# A nanobody interface with a DUF493 family protein

A lysine on one strand of the target, a DUF493 family protein from Victivallis, is the most distinctive residue of this site: the framework, CDR2 and CDR3 of the starting nanobody all converge on it. All structures and binding outcomes described here are computed, and none is measured.

Target sequence: MAKQIDPQKQELRFPVDWEFRVIVETAKAEAARPALAAVLEKYEQPPLLHNGLNSSSGRYQTFKAPATLISREMMEALAADLAAVEGVKFVL

Starting nanobody: QVQLQESGGGLVQAGGSLRLSCAASGRTSGIEGRGWYRQAPGKERELVATISNGGVIKYADSVRGRFTIARDNAKNTVYLQMNSLNPEDTAVYYCNAYSIDYSIDKAYEYWGQGTQVTVSS

Predicted structure:
């Protein structure tokens, strides 16, 4: 049901529609949202993020970042750039 | 749940290196990410490095280029290789795991007990 643990992630065939789950510290999420959108725009993806689940403690929240990935190199580069945004804990 | 055990801390001179280890046991199948945090006296705990199940890595700016996070899935262990240490790296280092239970849409965080790293000038 959840896209992040789909067994096909390790056997992906490109191009593929993907949805990154970006786990962010709640305290930094307001600043992180436009920074994450800018990363998506750099890779010519829609700069639109959707809210996902929050951690039970409220310390973290999830942004969903859809992208059409044309190669593994693009997937890895885009994921790395998302992870580099201040306040990001994980990119799933 | 998940139990995390750190090892590898100690005293080292500035410029030196240490490798921390964090072994995970228990119900590890739900873990989506692992990481290292640190807390110096009088300061808040801060992210040092994280690695997701998909291999996406993040470093704090203060450690980028000096620290390397790696994992050994066969041993359920995550490592932090710390090079070019300076006194500002002195802290208790905590290993961390982030787990998601998709059946109830809940996320959980687990912490080790911490290992002291002391860097003398």
């Amino acid at each position: 049901m959840a896209k992040q643990i789909d067994p096909q992630k390790q056997e992906l065939r490109f191009p593929v529609d993907w949805e990154f789950r970006v786990i962010v510290e709640t305290a930094k999420a307001e600043a992180a949202r436009p920074a994450l959108a800018a990363v998506l725009e750099k890779y010519e993806q829609p700069p639109l993020l959707h809210n996902g689940l929050n951690s039970s403690s409220g310390r973290y929240q999830t942004f969903k970042a859809p992208a059409t990935l044309i190669s593994r190199e693009m997937m890895e580069a885009l994921a790395a750039d998302l992870a580099a945004v201040e306040g990001v804990k994980f990119v799933l | 749940q998940v139990q995390l055990q750190e090892s590898g801390g100690g005293l080292v001179q500035a410029g030196g290196s240490l490798r921390l280890s964090c072994a995970a046991s228990g119900r590890t199948s739900g873990i989506e990410g692992r990481g290292w945090y640190r807390q110096a006296p009088g300061k808040e705990r801060e992210l040092v490095a994280t690695i997701s199940n998909g291999g996406v890595i993040k470093y704090a700016d203060s450690v980028r280029g000096r620290f390397t996070i790696a994992r050994d899935n066969a041993k359920n262990t995550v490592y932090l290789q710390m090079n070019s240490l300076n006194p500002e790296d002195t802290a208790v280092y905590y290993c961390n795991a982030y787990s998601i239970d998709y059946s109830i849409d809940k996320a959980y965080e687990y912490w080790g007990q911490g290992t002291q790293v002391t860097v003398s000038s």

Numbering is sequential along each chain and follows no antibody scheme. The lysine, target K89, lies next to the hydrophobic residues F90, V91 and L92. The site also includes R21, I23 and Y60 on strands and a loop spanning L53 to R59. Each trial edits the parent sequence, meaning the best design so far, and all edits are in the binder.

## CDR3 and the surroundings of target K89

Trial 1 makes Y108E/E109D in CDR3. Binder Y108 has no lasting contact, while E109 forms salt bridges with target R59 and K89 and both hydrogen-bonds to and rests against Y60. Set against the parent sequence, the variant has superior predicted binding and is carried forward. E108 hydrogen-bonds to target S56, and the shorter D109 keeps only the R59 bridge and the Y60 packing. An added acid plausibly suits this polar, arginine-bearing loop, although neither edit is isolated.

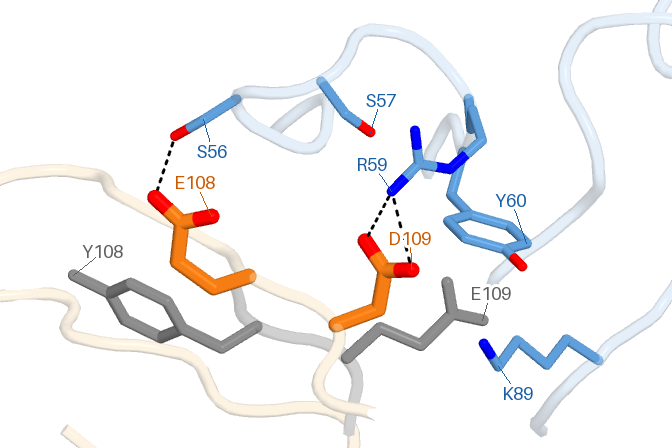
Y108E/E109D beside target S56, R59, Y60 and K89, with old side chains gray, new ones orange and target residues blue. Each close-up shows one of several predicted models, with close polar atoms joined by dashes; a bond that most other predictions lack is treated as absent in the text.

Trial 2 makes G55Q/N96E. Binder G55 in CDR2 has no regular partner, and N96 in CDR3 hydrogen-bonds to target K89. The variant is predicted to engage the target about as strongly as the parent sequence, which is retained. Q55 lies against target Q8, while E96 forms a salt bridge with K89 and a hydrogen bond with Y60. The cost of immobilizing longer side chains may offset these gains.

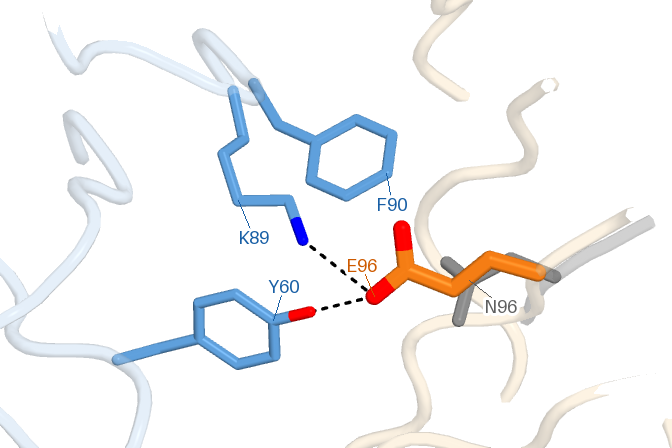
N96E with target Y60, K89 and F90.

## CDR2 and the aromatic patch

Trial 3 combines T50D/V56T/K58L/Y98F. In CDR2, T50 hydrogen-bonds to the target backbone at K89 and touches F90, V56 meets A79 and V91, and K58 bonds to the backbone of A83, V85 and V88. Binder Y98, in CDR3, covers target I23, S55, Y60 and F90. Following these edits, the target is expected to be bound far worse. The binder sits differently, with D50 paired with target K89, F98 still on the aromatic patch, and T56 and L58 disengaged. Leucine cannot replace lysine's side-chain hydrogen bonds, which may help to unseat CDR2.

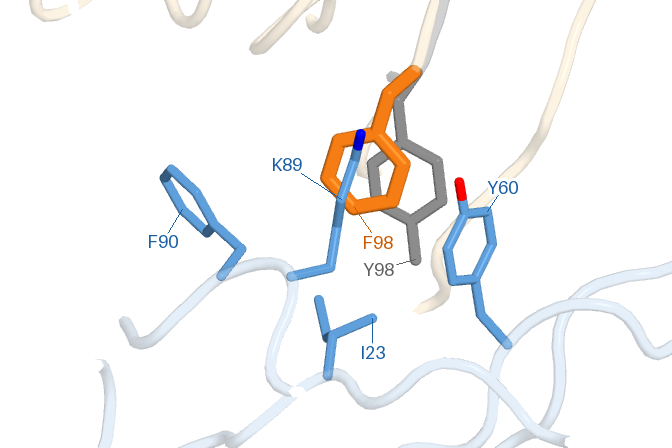
Y98F with target I23, Y60, K89 and F90, the old binder superimposed on the new pose.

Trial 4 makes V56L/Y98E, replacing the valine against target A79 and V91 and the tyrosine over I23, Y60 and F90. In the prediction, the pair seems to hurt binding greatly. No reliable arrangement emerges from which to read contacts. A carboxylate is probably ill suited to this largely nonpolar patch, though the bulkier leucine may contribute.

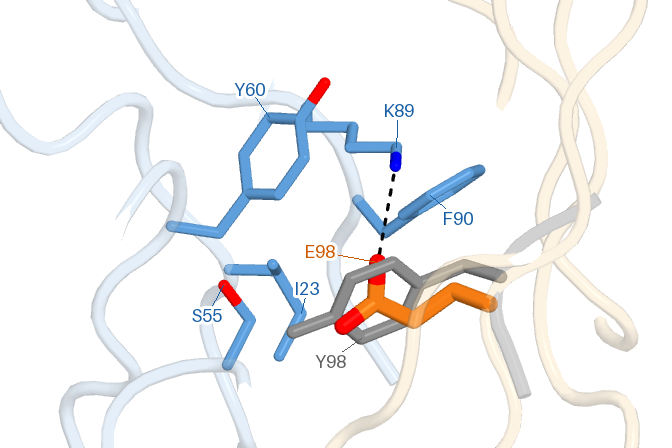
Y98E with target I23, S55, Y60, K89 and F90.

Trial 5 makes T50V/I51V/Y98H/D109E. Binder T50 bonds to the target's K89 backbone, I51 grazes F90, Y98 covers the aromatic patch, and D109 pairs with R59. With these edits, the modelled grip is far worse. The binder cannot be placed with confidence. Histidine offers less nonpolar surface than tyrosine, one of several possible causes.

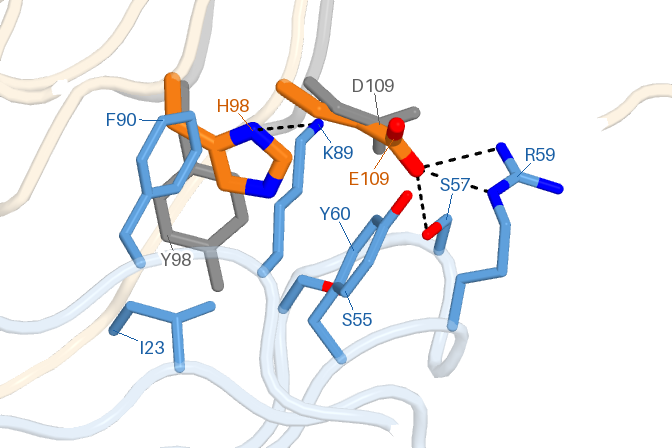
Y98H/D109E with target I23, R59, Y60, K89 and F90.

Trial 6 makes K106I/D109F. Binder K106 lightly contacts target L53 and S56, while D109 pairs with R59 and rests on Y60. Against the parent sequence, predicted binding is far inferior. The geometry of the complex is uncertain, but phenylalanine cannot form a salt bridge, so loss of the R59 pairing is a reasonable suspect.

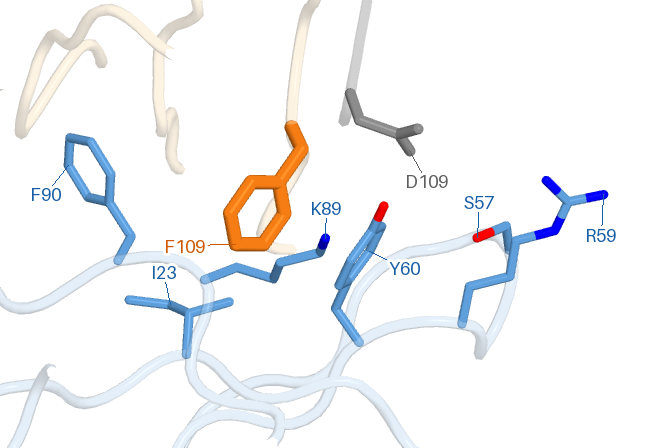
D109F with target S57, R59, Y60 and K89.

## The strand backbone and target R21

Trial 7 makes T50V/G55S. Binder T50 bonds to the backbone of target K89 and lies against F90, whereas G55 has no persistent contact. The variant is predicted to engage the target much less strongly than the parent sequence. V50 keeps F90 but loses the hydrogen bond, and S55 finds no partner. Binder V56 also leaves target V91, while Y102 gains packing against R21. Threonine's combination of compact shape and hydroxyl may matter, as may the backbone freedom of glycine.

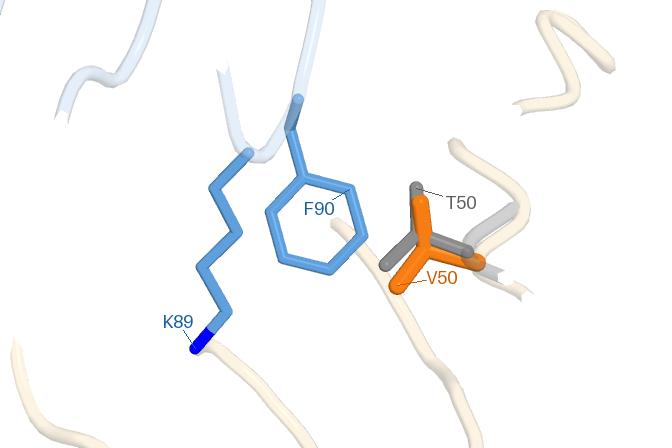
T50V with target K89 and F90.

Trial 8 makes G33L/V56G/Y102M/D109K. Binder G33 in CDR1 skims target F90, V56 contacts A79 and V91, Y102 in CDR3 hydrogen-bonds to R21, and D109 pairs with R59. After these edits, the target is expected to be bound far worse. No dependable complex is obtained. Placing lysine near target R59 could turn attraction into repulsion, and the other edits may compound the loss.

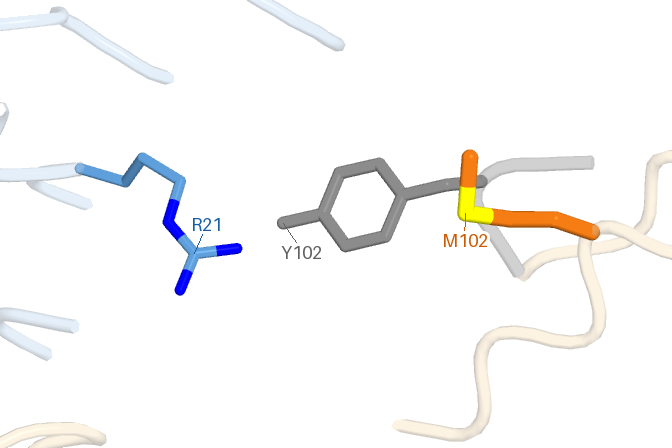
Y102M with target R21, the variant superimposed on the earlier design's pose.

Trial 9 makes T50N/Y102R, changing the residues that hydrogen-bond to the target's K89 backbone and to R21. The pair appears to hurt computed binding severely. N50 preserves both the backbone bond and the F90 contact, whereas R102 brings a positive charge close to target R21. Repulsion is the more evident explanation, although asparagine may also fit less well than threonine.

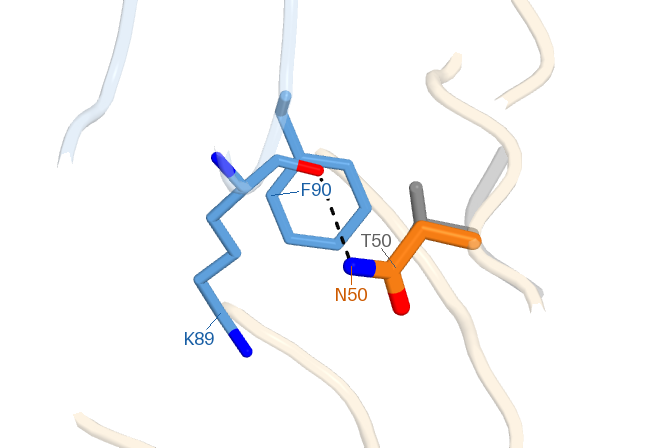
T50N with target K89 and F90.

## CDR1 and CDR3 around target F90 and L92

Trial 10 makes R34L/Y98I. Binder R34 only brushes target F90, while Y98 spans I23, S55, Y60 and F90. With these edits, the binder is predicted to grip the target worse. L34 remains marginal, and I98 reaches only I23 and F90. Elsewhere, new packing against target K89, L92 and R21 accompanies lost contacts with V91 and S55 and a lost hydrogen bond to R21. Hydrophobicity alone may not replace the reach of tyrosine.

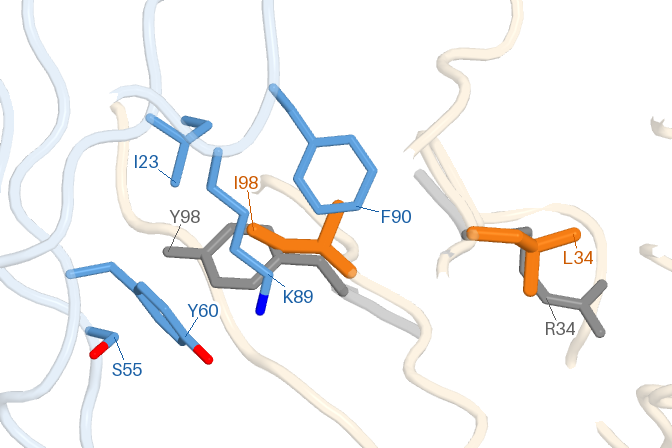
R34L/Y98I with target I23, S55, Y60, K89 and F90.

Trial 11 makes G33A/S103G/D105G/D109E. Binder G33 and D105 graze target F90 and L53 respectively, S103 has no stable partner, and D109 contacts R59 and Y60. Compared with the parent sequence, the variant has far inferior predicted binding. A33 presses against F90, and E109 regains the K89 salt bridge and Y60 hydrogen bond, but binder Y98 loses target Y60. The enlarged side chains may displace Y98, or the new glycines may loosen CDR3.

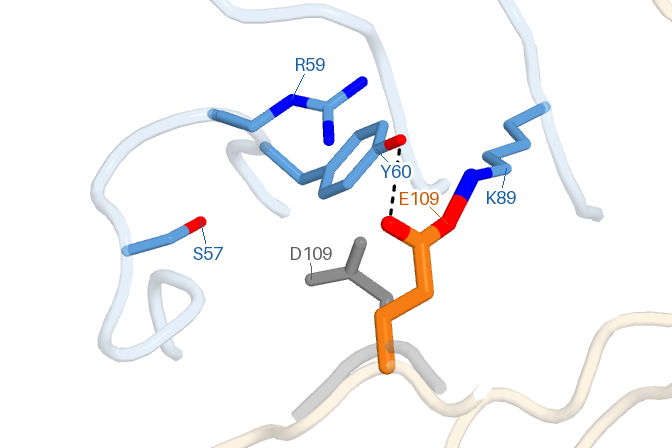
D109E with target S57, R59, Y60 and K89.

Trial 12 makes N96Q/I100R. Binder N96 hydrogen-bonds to target K89, and I100 sits at the fringe of L53 and L92. The modelled variant engages the target far less strongly than the parent sequence. The binder shifts, Q96 loses the K89 bond, and A107 releases target S55 and S56. R100 lies close to target R21, again suggesting that positive charge is unwelcome there.

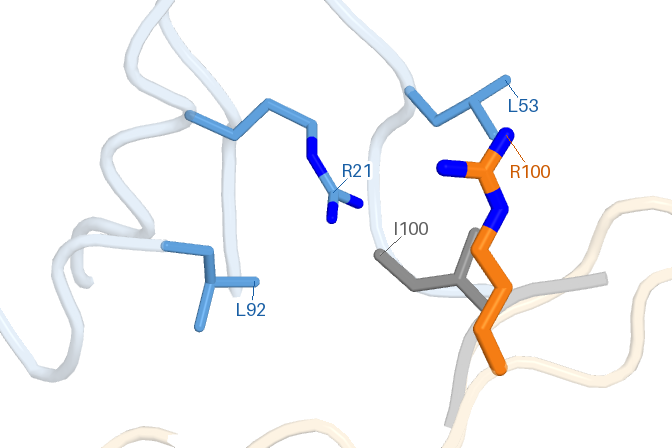
I100R with target R21, L53 and L92.

Trial 13 makes E32D/Y102F. Binder E32 in CDR1 rests on target L92, and Y102 hydrogen-bonds to R21. Following these edits, the target is predicted to be bound far worse. D32 still meets L92, and F102 lies against R21 without the hydrogen bond. The tyrosine hydroxyl may therefore be important, though the shortened acid cannot be excluded.

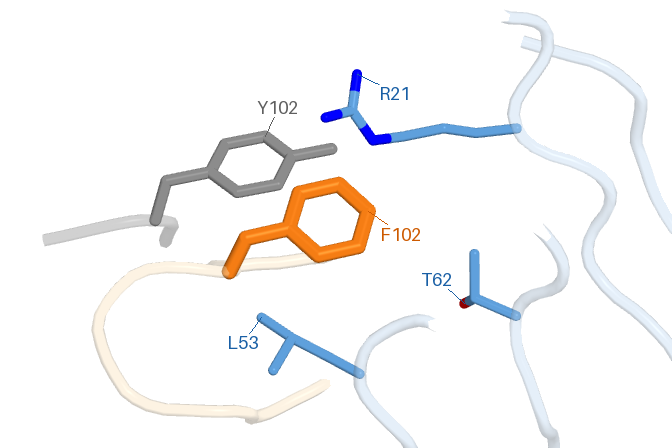
Y102F with target R21, L53 and T62.

## The serine loop and the adjoining strands

Trial 14 makes G33A/R34Y/A107S/E108Y. Binder G33 and R34 skim target F90. A107 rests against target L53 and S55 and bonds through its backbone to S56, which E108 also hydrogen-bonds. The edits seem to hurt predicted binding greatly. A33 settles against F90 and Y34 stays peripheral, while S107 and Y108 hardly reach the loop. Binder Y98 loses target Y60 and Y102 its bond to R21, despite new packing at target K89 and L92. Release of the loop is a likely contributor.

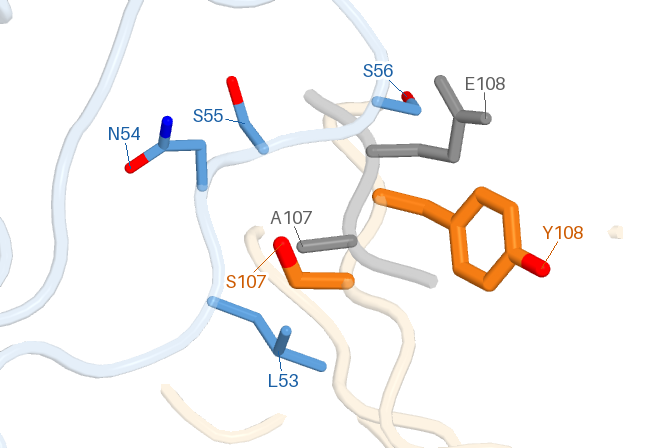
A107S/E108Y with target L53, N54, S55 and S56.

Trial 15 makes G30L/I51V/D105G/K106E. Binder G30 has no sustained contact, I51 grazes target F90, D105 grazes L53, and K106 brushes L53 and S56. With these edits, the predicted grip is better, and the variant becomes the parent sequence. The new residues remain just as peripheral. Binder Y102 gains packing against target L53, while E108 loses its S56 bond. These contacts do not clearly explain the gain.

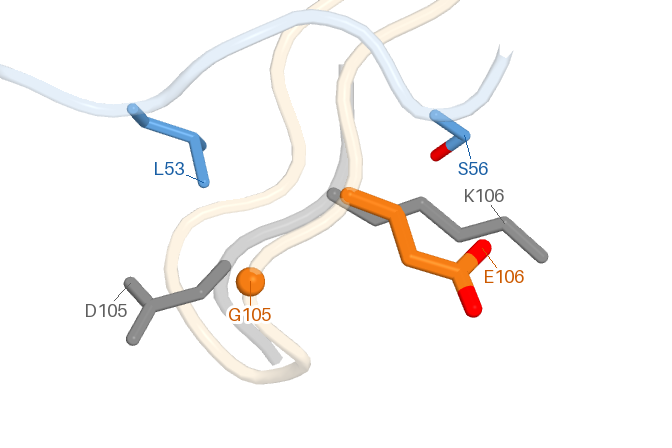
D105G/K106E with target L53 and S56.

Trial 16 makes E32D/S52D/Y98G/Y102F. Binder E32 now forms a salt bridge with target R21, S52 bonds to the V91 backbone, and both touch L92. Y98 covers the aromatic patch, and Y102 contacts target R21 and L53. Set against the new parent sequence, the variant shows far inferior computed binding. Its placement is unresolved. Removing the Y98 ring probably leaves a gap, and aspartate is a poor substitute for serine as a hydrogen-bond donor.

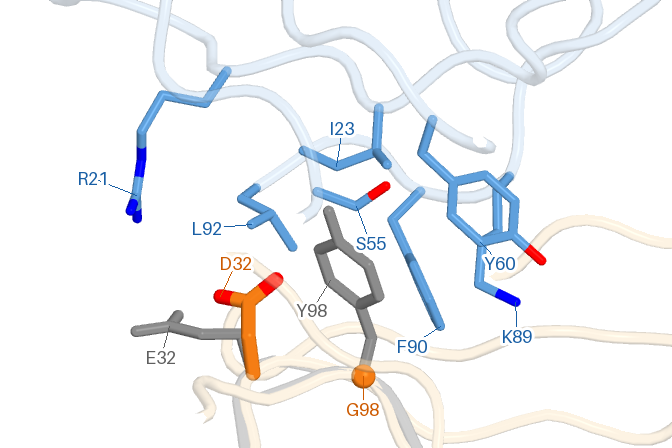
E32D/Y98G with target R21, I23, Y60, F90 and L92, the variant superimposed on the earlier design's pose.

Trial 17 makes G33A/A107S. Binder G33 lies just within reach of target F90, and the A107 backbone bonds to S56. The variant is expected to engage the target much less strongly than the parent sequence. A33 meets F90, S107 adds bonds to the backbone of target N54 and S55, and E108 regains S56. However, binder Y37 loses its bond to target K89, and Y98 loses S55 and Y60. Every variant containing G33A separates Y98 from Y60, suggesting that the added methyl crowds the patch, although it is never tested alone.

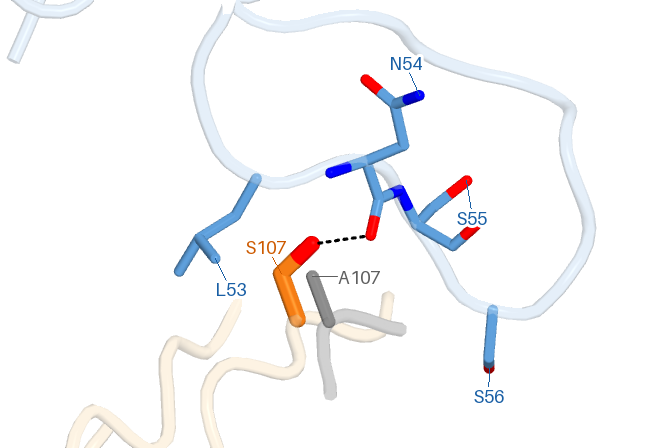
A107S with target L53, N54, S55 and S56.

Trial 18 makes Y98M/G105Y/A107Q/D109M. Binder Y98 occupies the aromatic patch, G105 grazes target L53, A107 bonds to S56, and D109 holds R59 and Y60. After these edits, the target is predicted to be bound far worse. No trustworthy interface is available to inspect, but losing both the tyrosine ring and the acid plausibly removes much of the hold of CDR3.

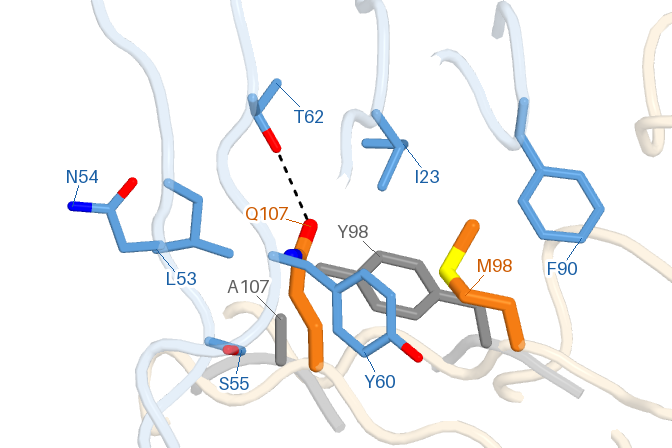
Y98M/A107Q with target I23, L53, S55, Y60 and F90.

Trial 19 makes N96D/E106K. Binder N96 hydrogen-bonds to target K89, and E106 lightly contacts L53 and S56. The pair seems to help predicted binding and is carried forward. D96 forms a salt bridge with K89, while the restored K106 stays peripheral. Binder T50 gains packing on target K89, E108 regains S56, D109 moves its hydrogen bond from Y60 to S57, and V56 loses V91. Aspartate adds charge at the length of asparagine, which may explain the contrast with the glutamate and glutamine variants, though each carries a second edit.

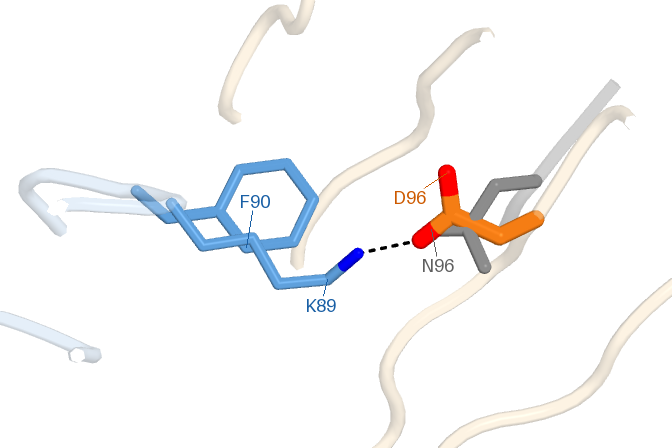
N96D with target K89 and F90.

## What the target wants from a binder

The best design is that of trial 19, which differs from the start by G30L/I51V/N96D/D105G/Y108E/E109D. Its predicted binding is far better than that of the starting nanobody, and its interface is modelled with confidence.

Final sequence: QVQLQESGGGLVQAGGSLRLSCAASGRTSLIEGRGWYRQAPGKERELVATVSNGGVIKYADSVRGRFTIARDNAKNTVYLQMNSLNPEDTAVYYCDAYSIDYSIGKAEDYWGQGTQVTVSS

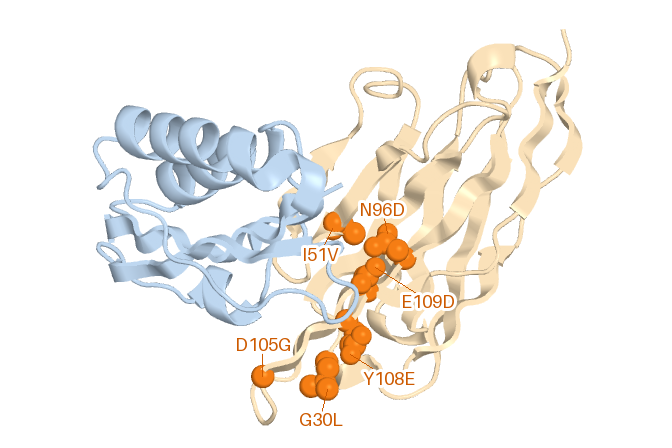
The whole final complex, with the target pale blue, the binder pale orange and side chains that differ from the start as orange spheres.

The predictions favor short acids at binder positions 96 and 109, facing target K89 and R59, with tyrosine at 98 across I23, Y60 and F90. They also favor tyrosine at 102 to hydrogen-bond with target R21, and alanine at 107 and glutamate at 108 beside S56. In CDR2, the small hydroxyl residues T50 and S52 and the long donor K58 hold the target backbone, while V56 provides a nonpolar contact with A79. Binder E32, Y37 and W111 complete the interface at target L92, K89 and Y60 respectively.

The predictions disfavor positive charge near target R21, removal of the acid facing R59, replacement of binder T50 or Y98, and any side chain at binder position 33. Because every trial combines edits, these preferences are inferred from recurring patterns. They suggest that added contacts are worth little when they disturb the packing around binder Y98.